Editing a minibinder against a bacterial four helix bundle protein

The target is a bacterial four helix bundle protein, with this sequence: MDHKELKVWKNAIDSVTEIYKISSAFPKTEIYGLTEQLRRAAVSVPSNIAEGAARGSDKEFIHFLYISLGSLAEAETQIIIAKRLGYLGDNKEILNSLQTIRKMLTGLIKYLKNK

The starting design was a 94-residue minibinder: GEEEEEEEEEEAERVLWLAKELIKQLERQIKKLKKVIGDSKKVKYFKKELKKFKKLLKEAKEKGASAEELIKLLIKIYKVQVRVKRVYKEAKKQ

The predicted pose of the binder on its target:
Amino acid sequence: MDHKELKVWKNAIDSVTEIYKISSAFPKTEIYGLTEQLRRAAVSVPSNIAEGAARGSDKEFIHFLYISLGSLAEAETQIIIAKRLGYLGDNKEILNSLQTIRKMLTGLIKYLKNK
Amino acid sequence: GEEEEEEEEEEAERVLWLAKELIKQLERQIKKLKKVIGDSKKVKYFKKELKKFKKLLKEAKEKGASAEELIKLLIKIYKVQVRVKRVYKEAKKQ
Repeated sequence: MDHKELKVWKNAIDSVTEIYKISSAFPKTEIYGLTEQLRRAAVSVPSNIAEGAARGSDKEFIHFLYISLGSLAEAETQIIIAKRLGYLGDNKEILNSLQTIRKMLTGLIKYLKNK
Repeated sequence: GEEEEEEEEEEAERVLWLAKELIKQLERQIKKLKKVIGDSKKVKYFKKELKKFKKLLKEAKEKGASAEELIKLLIKIYKVQVRVKRVYKEAKKQ
């Protein structure tokens, strides 16, 4: 894993930690609902980055990076929903962190396509 | 002012991206479900919803829909995605 790949992976890992923290305050009725779904989506982001980086080709790597982007979109949607349900107050900081990861992922995909 | 307009446009762009990604996921998830339960009534219903969401998102983008309007659409897409995942999980128990 090169420096660019490692940086996006580390940012994604940090976002998982933050998502576990903020979702710990969700109602217990959501343990197997929104809380579980959000945490699963969050973990999938760095997991698919690492999976793609372990593959033998850029084409496969790009495939897994797109899967990571999809998981990221799912997590962001669930955070927006959580705020609307009143489970989360200000979500600006976490959404900005996820947007940073999105920009890093799209940049990495563009790099791999054009090298 | 100018700061609020920039934040609204930025939020709308974010939600538009999210909706596009969820539609891509939903399409793949419906195809995956079809492989398990065939072109059943449930699969046909989800395909119809997917087609509707694609049209609504295109229309919303063309008219410059607000972030609030886009969020309402995003939530509708997400709710159908949750249903597709649930039906898939139940179908795999057979």

All structures and binding outcomes described here are computer predictions, and none was measured in an experiment.

1. The first variant, K92A, left computed binding essentially unchanged. Binder position 92 lay near the end of helix 3 and made no lasting contact with the target as either lysine or alanine, so shortening the side chain probably cost the interface little. A new contact between binder I75 and target R84 brought no clear gain. The starting design remained the current lead.

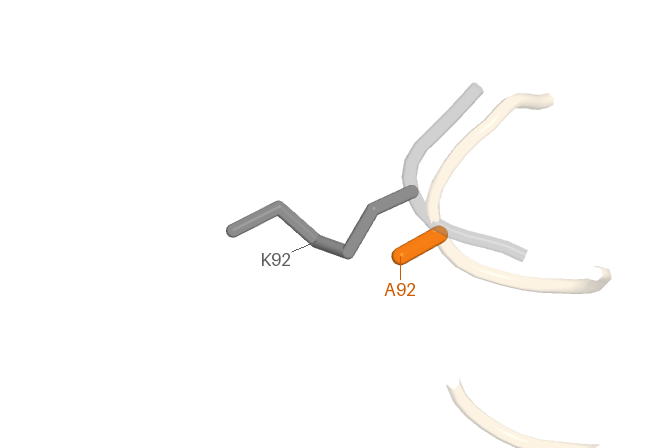
K92A is shown with no target residue near enough to draw; in the close-ups, the old side chain is gray, the new one orange and target residues blue. These views use one predicted model apiece and draw its polar contacts as dashes; some don't hold up in repeat predictions, and the text doesn't count them.

2. With L74M, in binder helix 3, computed binding went down. The leucine had rested against target T77, and the methionine kept that contact while also reaching target I80. The added contact does not explain the loss. One possibility is that the longer, more flexible methionine fitted less snugly than branched leucine. The edit was dropped.

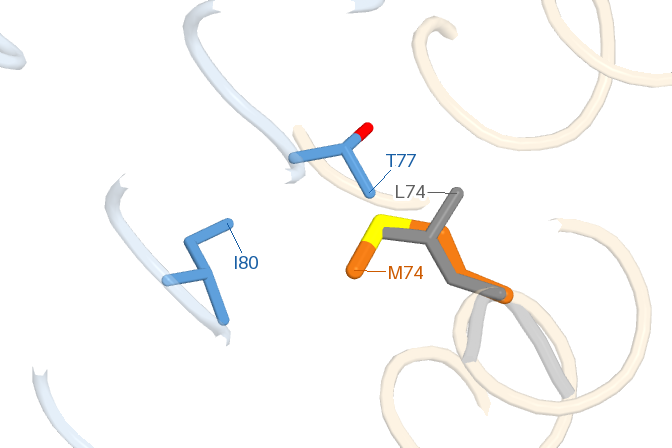
L74M is shown beside target T77 and I80.

3. W17Y, in binder helix 1, had a positive predicted effect. The tryptophan had lain against target L69, A73 and R102, whereas the tyrosine kept only R102. Elsewhere, binder E7 formed a salt bridge with target K92, and binder Q25 stopped pressing against target G70. A smaller side chain may have let the helix settle more comfortably, although the contacts alone do not establish this. The variant became the current lead.

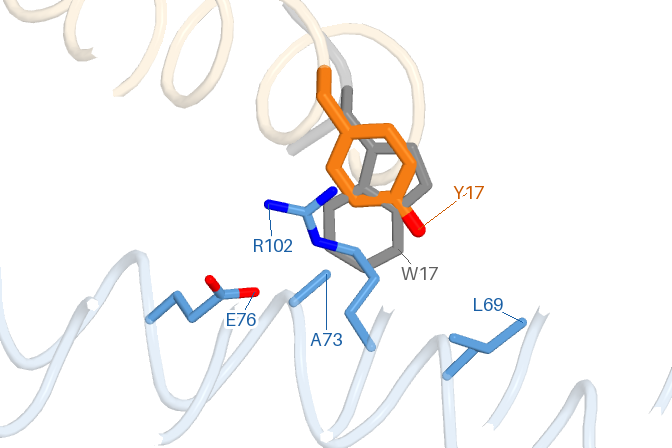
W17Y is shown with target L69, A73, E76 and R102.

4. The pair Y17D/I71W was predicted to be very harmful. In the current lead, binder Y17 had touched target R102, and binder I71, in helix 3, had touched target I80. The variant could not be placed reliably on the target, so there were no new contacts to interpret. Aspartate offers little nonpolar surface and favors helices poorly, while tryptophan needs much more room than isoleucine. Either could have been responsible, and neither was kept.

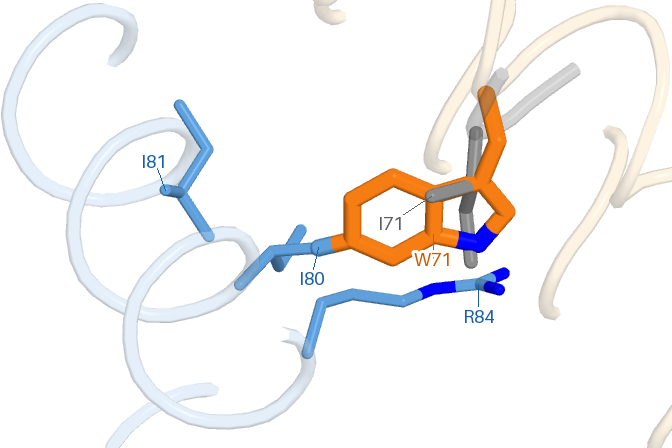
I71W is shown near target I80, I81 and R84.

5. Computed binding went up with Q25V/E27K, both in binder helix 1. Q25 had formed a hydrogen bond to the backbone of target G70 and leaned on target E74, while the valine simply sat against G70. Glycine has no side chain, so it leaves a shallow hollow on a helix that a small nonpolar group can cover. Binder position 27 had no persistent target contact before or after. Binder L22 and Q81 gained contacts with target E74, the latter a hydrogen bond, and binder I71 lost target I80. The valine is the more obvious explanation, but the charge reversal at 27 was not tested separately. Both edits entered the current lead.

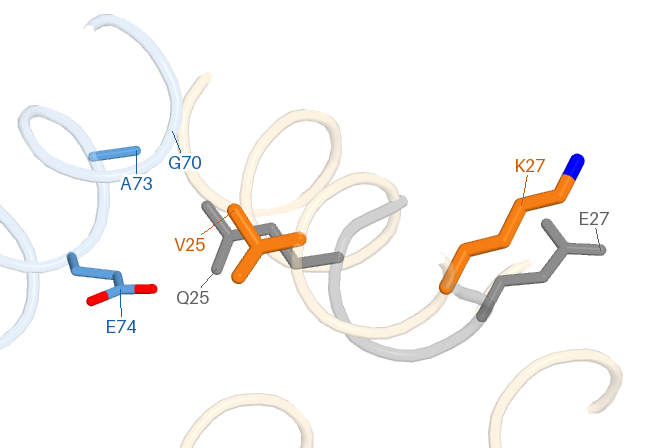
Q25V/E27K is shown with target G70, A73 and E74.

6. L22T sent computed binding sharply down. From binder helix 1, the leucine had covered target A73, E74 and T77, but the threonine only grazed T77. Threonine is shorter and more polar, and it probably left this central patch poorly filled. Because the edit came alone, it was good evidence that position 22 mattered. The leucine stayed.

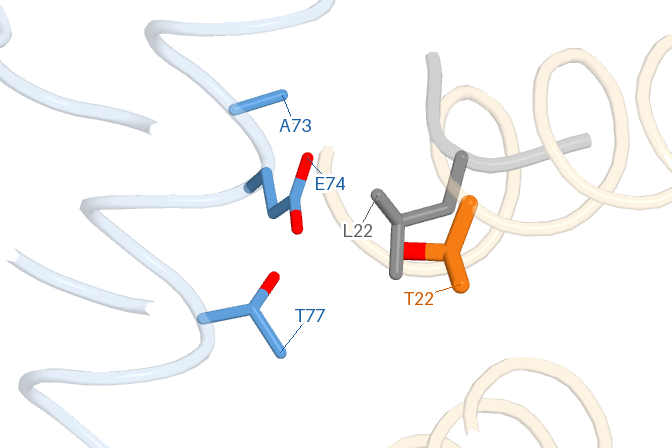
L22T is shown facing target A73, E74 and T77.

7. For L18F, one turn earlier in the same helix, the predicted effect was strongly negative. The leucine had contacted target A73 and E76. The phenylalanine kept E76 and reached target I80 and L95, but gave up A73. Binder I71 and L74 also picked up target I80, while binder E21 lost target A73 and binder L22 lost target E74. The rigid ring apparently disturbed the close fit of helix 1 around A73, and the new hydrophobic contacts did not compensate. The edit was discarded.

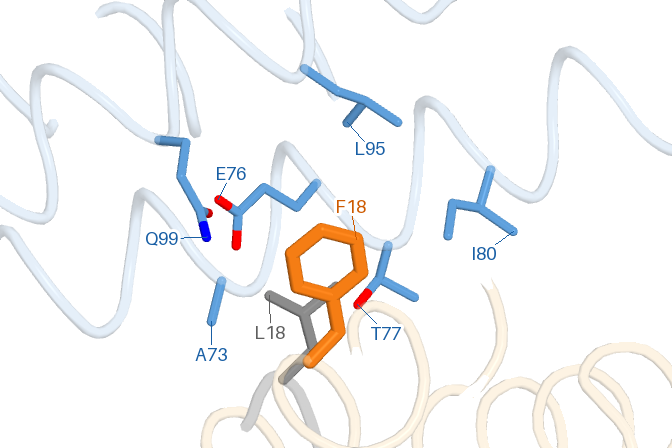
L18F is shown among target A73, E76, T77, I80, L95 and Q99.

8. R14Y, also in binder helix 1, was predicted to be helpful. In the starting design the arginine had made a salt bridge with target E76 and a hydrogen bond to target Q99, but in the current lead it merely sat near target R102, another positive charge. The tyrosine formed a hydrogen bond to E76 and lay against both E76 and Q99. It probably relieved the repulsion while supplying a ring and a hydroxyl suited to this polar surface. This variant took over as the current lead.

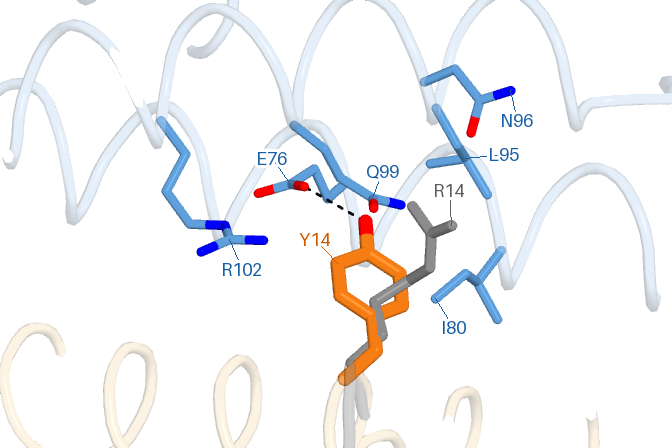
R14Y is shown with nearby target residues, including E76, Q99 and R102.

9. Y78E, in binder helix 3, made little difference to computed binding. Like the tyrosine, the glutamate touched target T77, Q78 and I81 and formed a hydrogen bond to target Q78. Binder V82 also came into contact with target Q37. The aromatic ring therefore seemed dispensable when another polar side chain could make the same contacts. The current lead was unchanged.

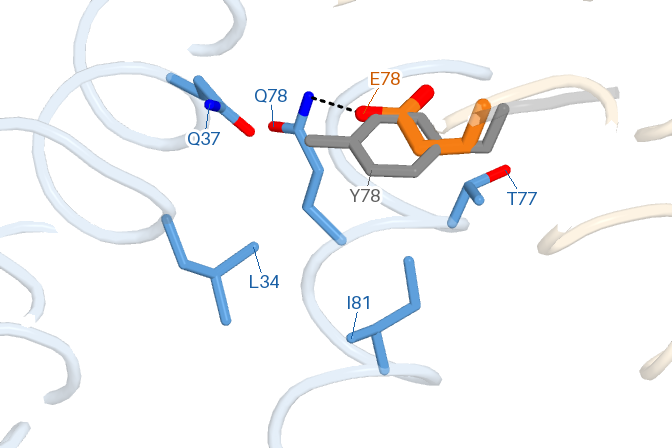
Y78E is shown with target L34, Q37, T77, Q78 and I81.

10. The triple edit S66P/Y78N/Q81L raised computed binding. Binder position 66, in the loop before helix 3, made no stable target contact as serine or proline. The asparagine at 78 still touched target T77 and I81 and kept the hydrogen bond to target Q78. The leucine at binder position 81 gave up the glutamine's hydrogen bond to target E74 but stayed against that residue, and binder V82 gained target Q37. Proline may have stiffened the loop, and leucine may have suited both the helix and the nonpolar stem of E74, but no single edit could be credited. All three were carried into the current lead.

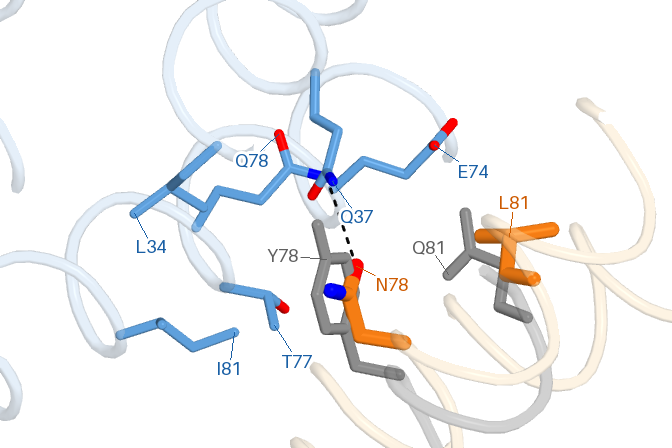
Y78N/Q81L is shown with nearby target residues, including E74, T77, Q78 and I81.

11. Y17L was predicted to be harmless, though it offered no gain. The leucine lay against target R102 as the tyrosine had, and binder Y14 lost a hydrogen bond to target Q99 that it made in the current lead. Together with variant 3, this suggested that position 17 needed no ring and was served by a fairly nonpolar side chain smaller than tryptophan. The tyrosine was retained.

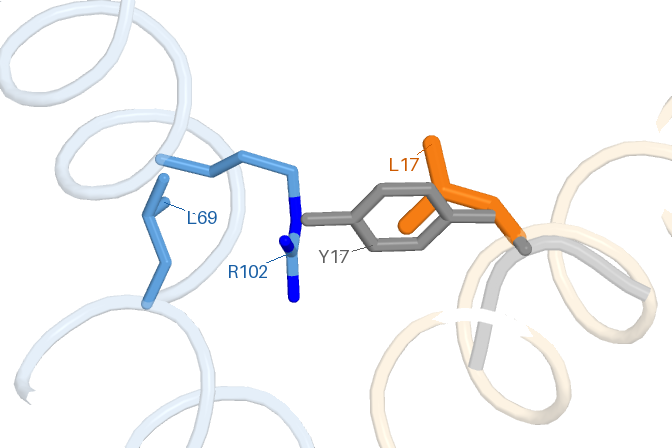
Y17L is shown next to target L69 and R102.

12. Computed binding held about level with V87K/K89R, both in binder helix 3. Position 87 had no regular contact with the target in either form. Binder K89 had been near the like charge of target R40, and the arginine added a direct contact with R40 while remaining positive. Any repulsion was presumably still there. Neither edit was adopted.

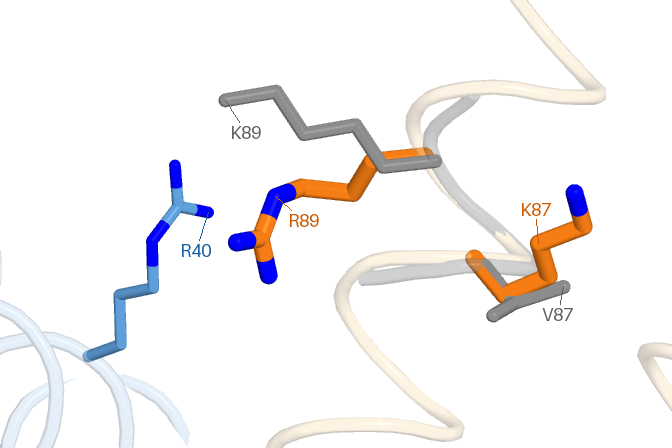
V87K/K89R is shown with target R40.

13. R28W/I71W had a large negative predicted effect. Binder R28, in helix 1, had rested on target I67, a contact the tryptophan did not maintain. At binder position 71, tryptophan kept the isoleucine's contact with target R84 and added target I80. I71W had also been part of variant 4, which raised suspicion about bulk there, but it was never tested alone, and the loss of I67 was another plausible cause. The pair was set aside.

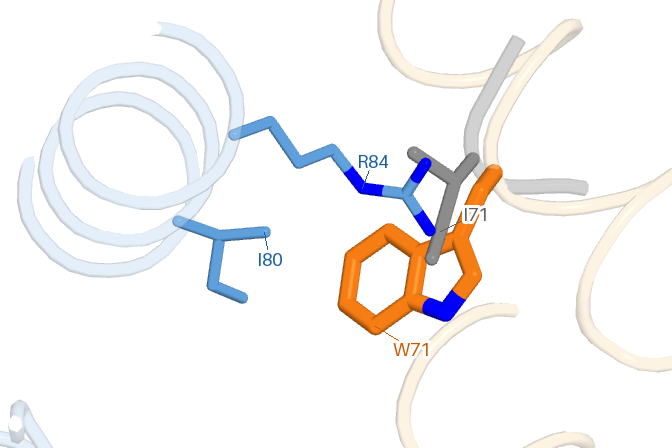
I71W is shown against target I80 and R84.

14. E21Y/R28L, both in binder helix 1, lowered computed binding steeply. The tyrosine kept the glutamate's contact with target A73 and extended to target L69. The leucine at 28 made no lasting target contact, so I67 was lost again, and binder Y14 lost its hydrogen bond to target Q99. The ring may have crowded the surface near A73, or leucine may have lacked arginine's reach. The two effects could not be separated, and the current lead stood.

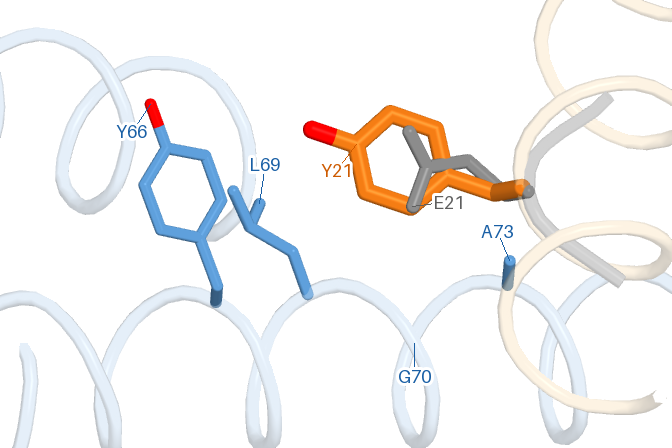
E21Y is shown with target Y66, L69, G70 and A73.

15. V25A/L74A was predicted to do considerable harm. Binder V25 had sat against target G70 and binder L74 against target T77, and each alanine only brushed its former partner. Binder N78 also lost target I81. Trimming both side chains probably left gaps under both contacting helices, although the share due to each was unknown. Valine and leucine were kept.

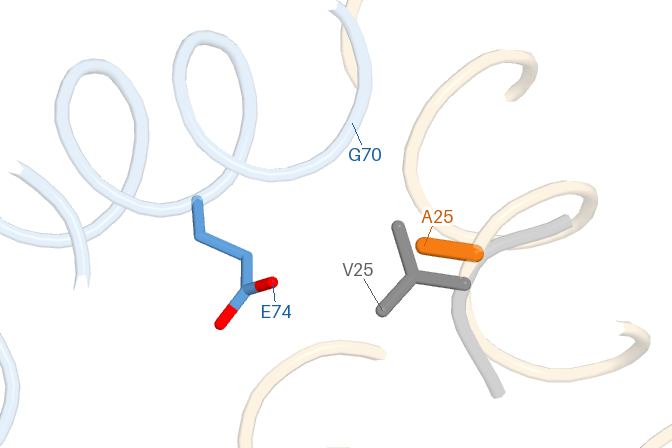
V25A is shown near target G70 and E74.

16. With R28H/E68I/L74P, computed binding fell a long way. The binder shifted on the target, and the histidine at 28 met target Y66 instead of I67. The isoleucine at 68, early in helix 3, lost the glutamate's salt bridge with target R84. The proline at 74 scarcely reached target A73 and T77, and binder N78 lost T77. Proline lacks the backbone hydrogen that a helix needs for its hydrogen bonds, so it was a likely contributor, but all three edits disrupted existing contacts. None was carried forward.

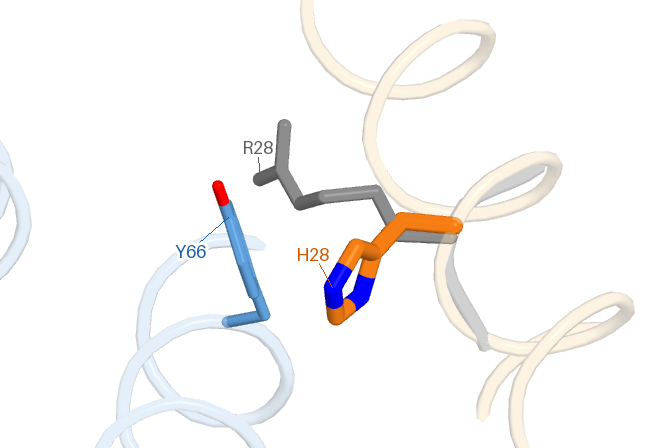
R28H is shown with target Y66, with the old binder laid onto the new pose.

17. The predicted effect of I71R was roughly neutral. The isoleucine had lain against target R84, and the arginine instead placed a positive charge near it. Binder I75 gained a contact with R84, which may have offset the change. Position 71 thus appeared to tolerate a flexible, charged side chain, but the edit brought no advantage and was not kept.

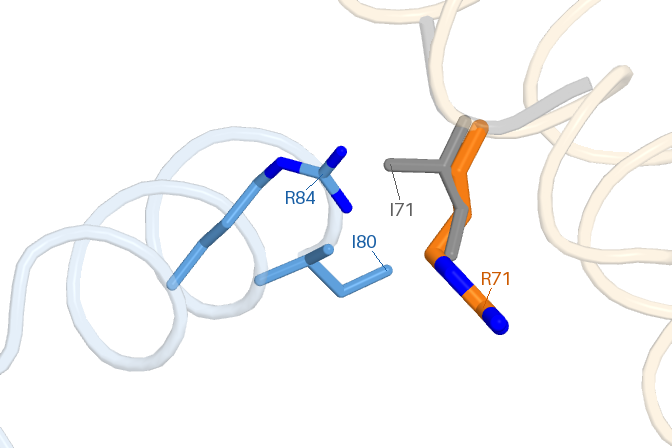
I71R is shown beside target I80 and R84.

The best design overall was variant 10, which carried R14Y/W17Y/Q25V/E27K/S66P/Y78N/Q81L. Its computed binding was far above that of the starting design, and its interface was predicted with confidence.

Its sequence was: GEEEEEEEEEEAEYVLYLAKELIKVLKRQIKKLKKVIGDSKKVKYFKKELKKFKKLLKEAKEKGAPAEELIKLLIKINKVLVRVKRVYKEAKKQ

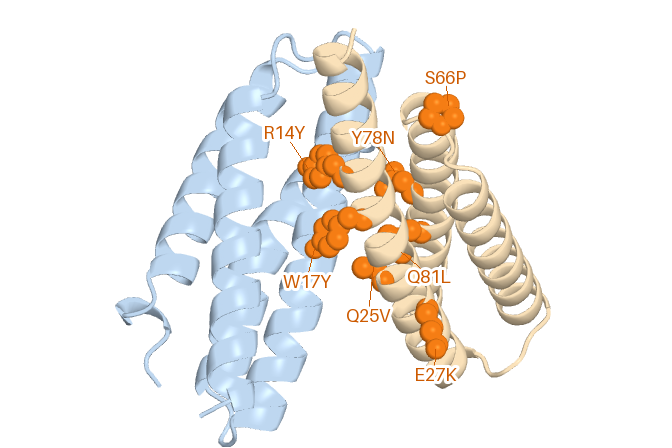
The final complex is shown with the target in pale blue, the binder in pale orange and the side chains that differ from the start as orange spheres.

Taken together, the predictions favored a binder that covered the small target residues G70, A73 and T77 with closely fitting aliphatic side chains. Leucines at binder positions 18, 22 and 74 formed this core, with valine at 25 over G70. Phenylalanine at 18, threonine at 22 and methionine at 74 each lowered computed binding, as did alanines at 25 and 74 together. Reaching additional target residues was no guarantee of a better fit.

Around that core, the predictions favored tyrosine at binder position 14, against target E76 and Q99, and tyrosine or leucine at 17, against target R102. Position 78 accepted several polar side chains able to form a hydrogen bond to target Q78. The best design also kept binder R28 on target I67, binder E21 on target A73, and salt bridges from binder E68 to target R84 and binder K85 to target E74, although none was tested alone. The predictions argued against shrinking or enlarging the core leucines and against arginine at 14 near target R102. More tentatively, since these edits came in combinations, they argued against replacing R28, aspartate at 17, large rings at 21 or 71, and proline within helix 3.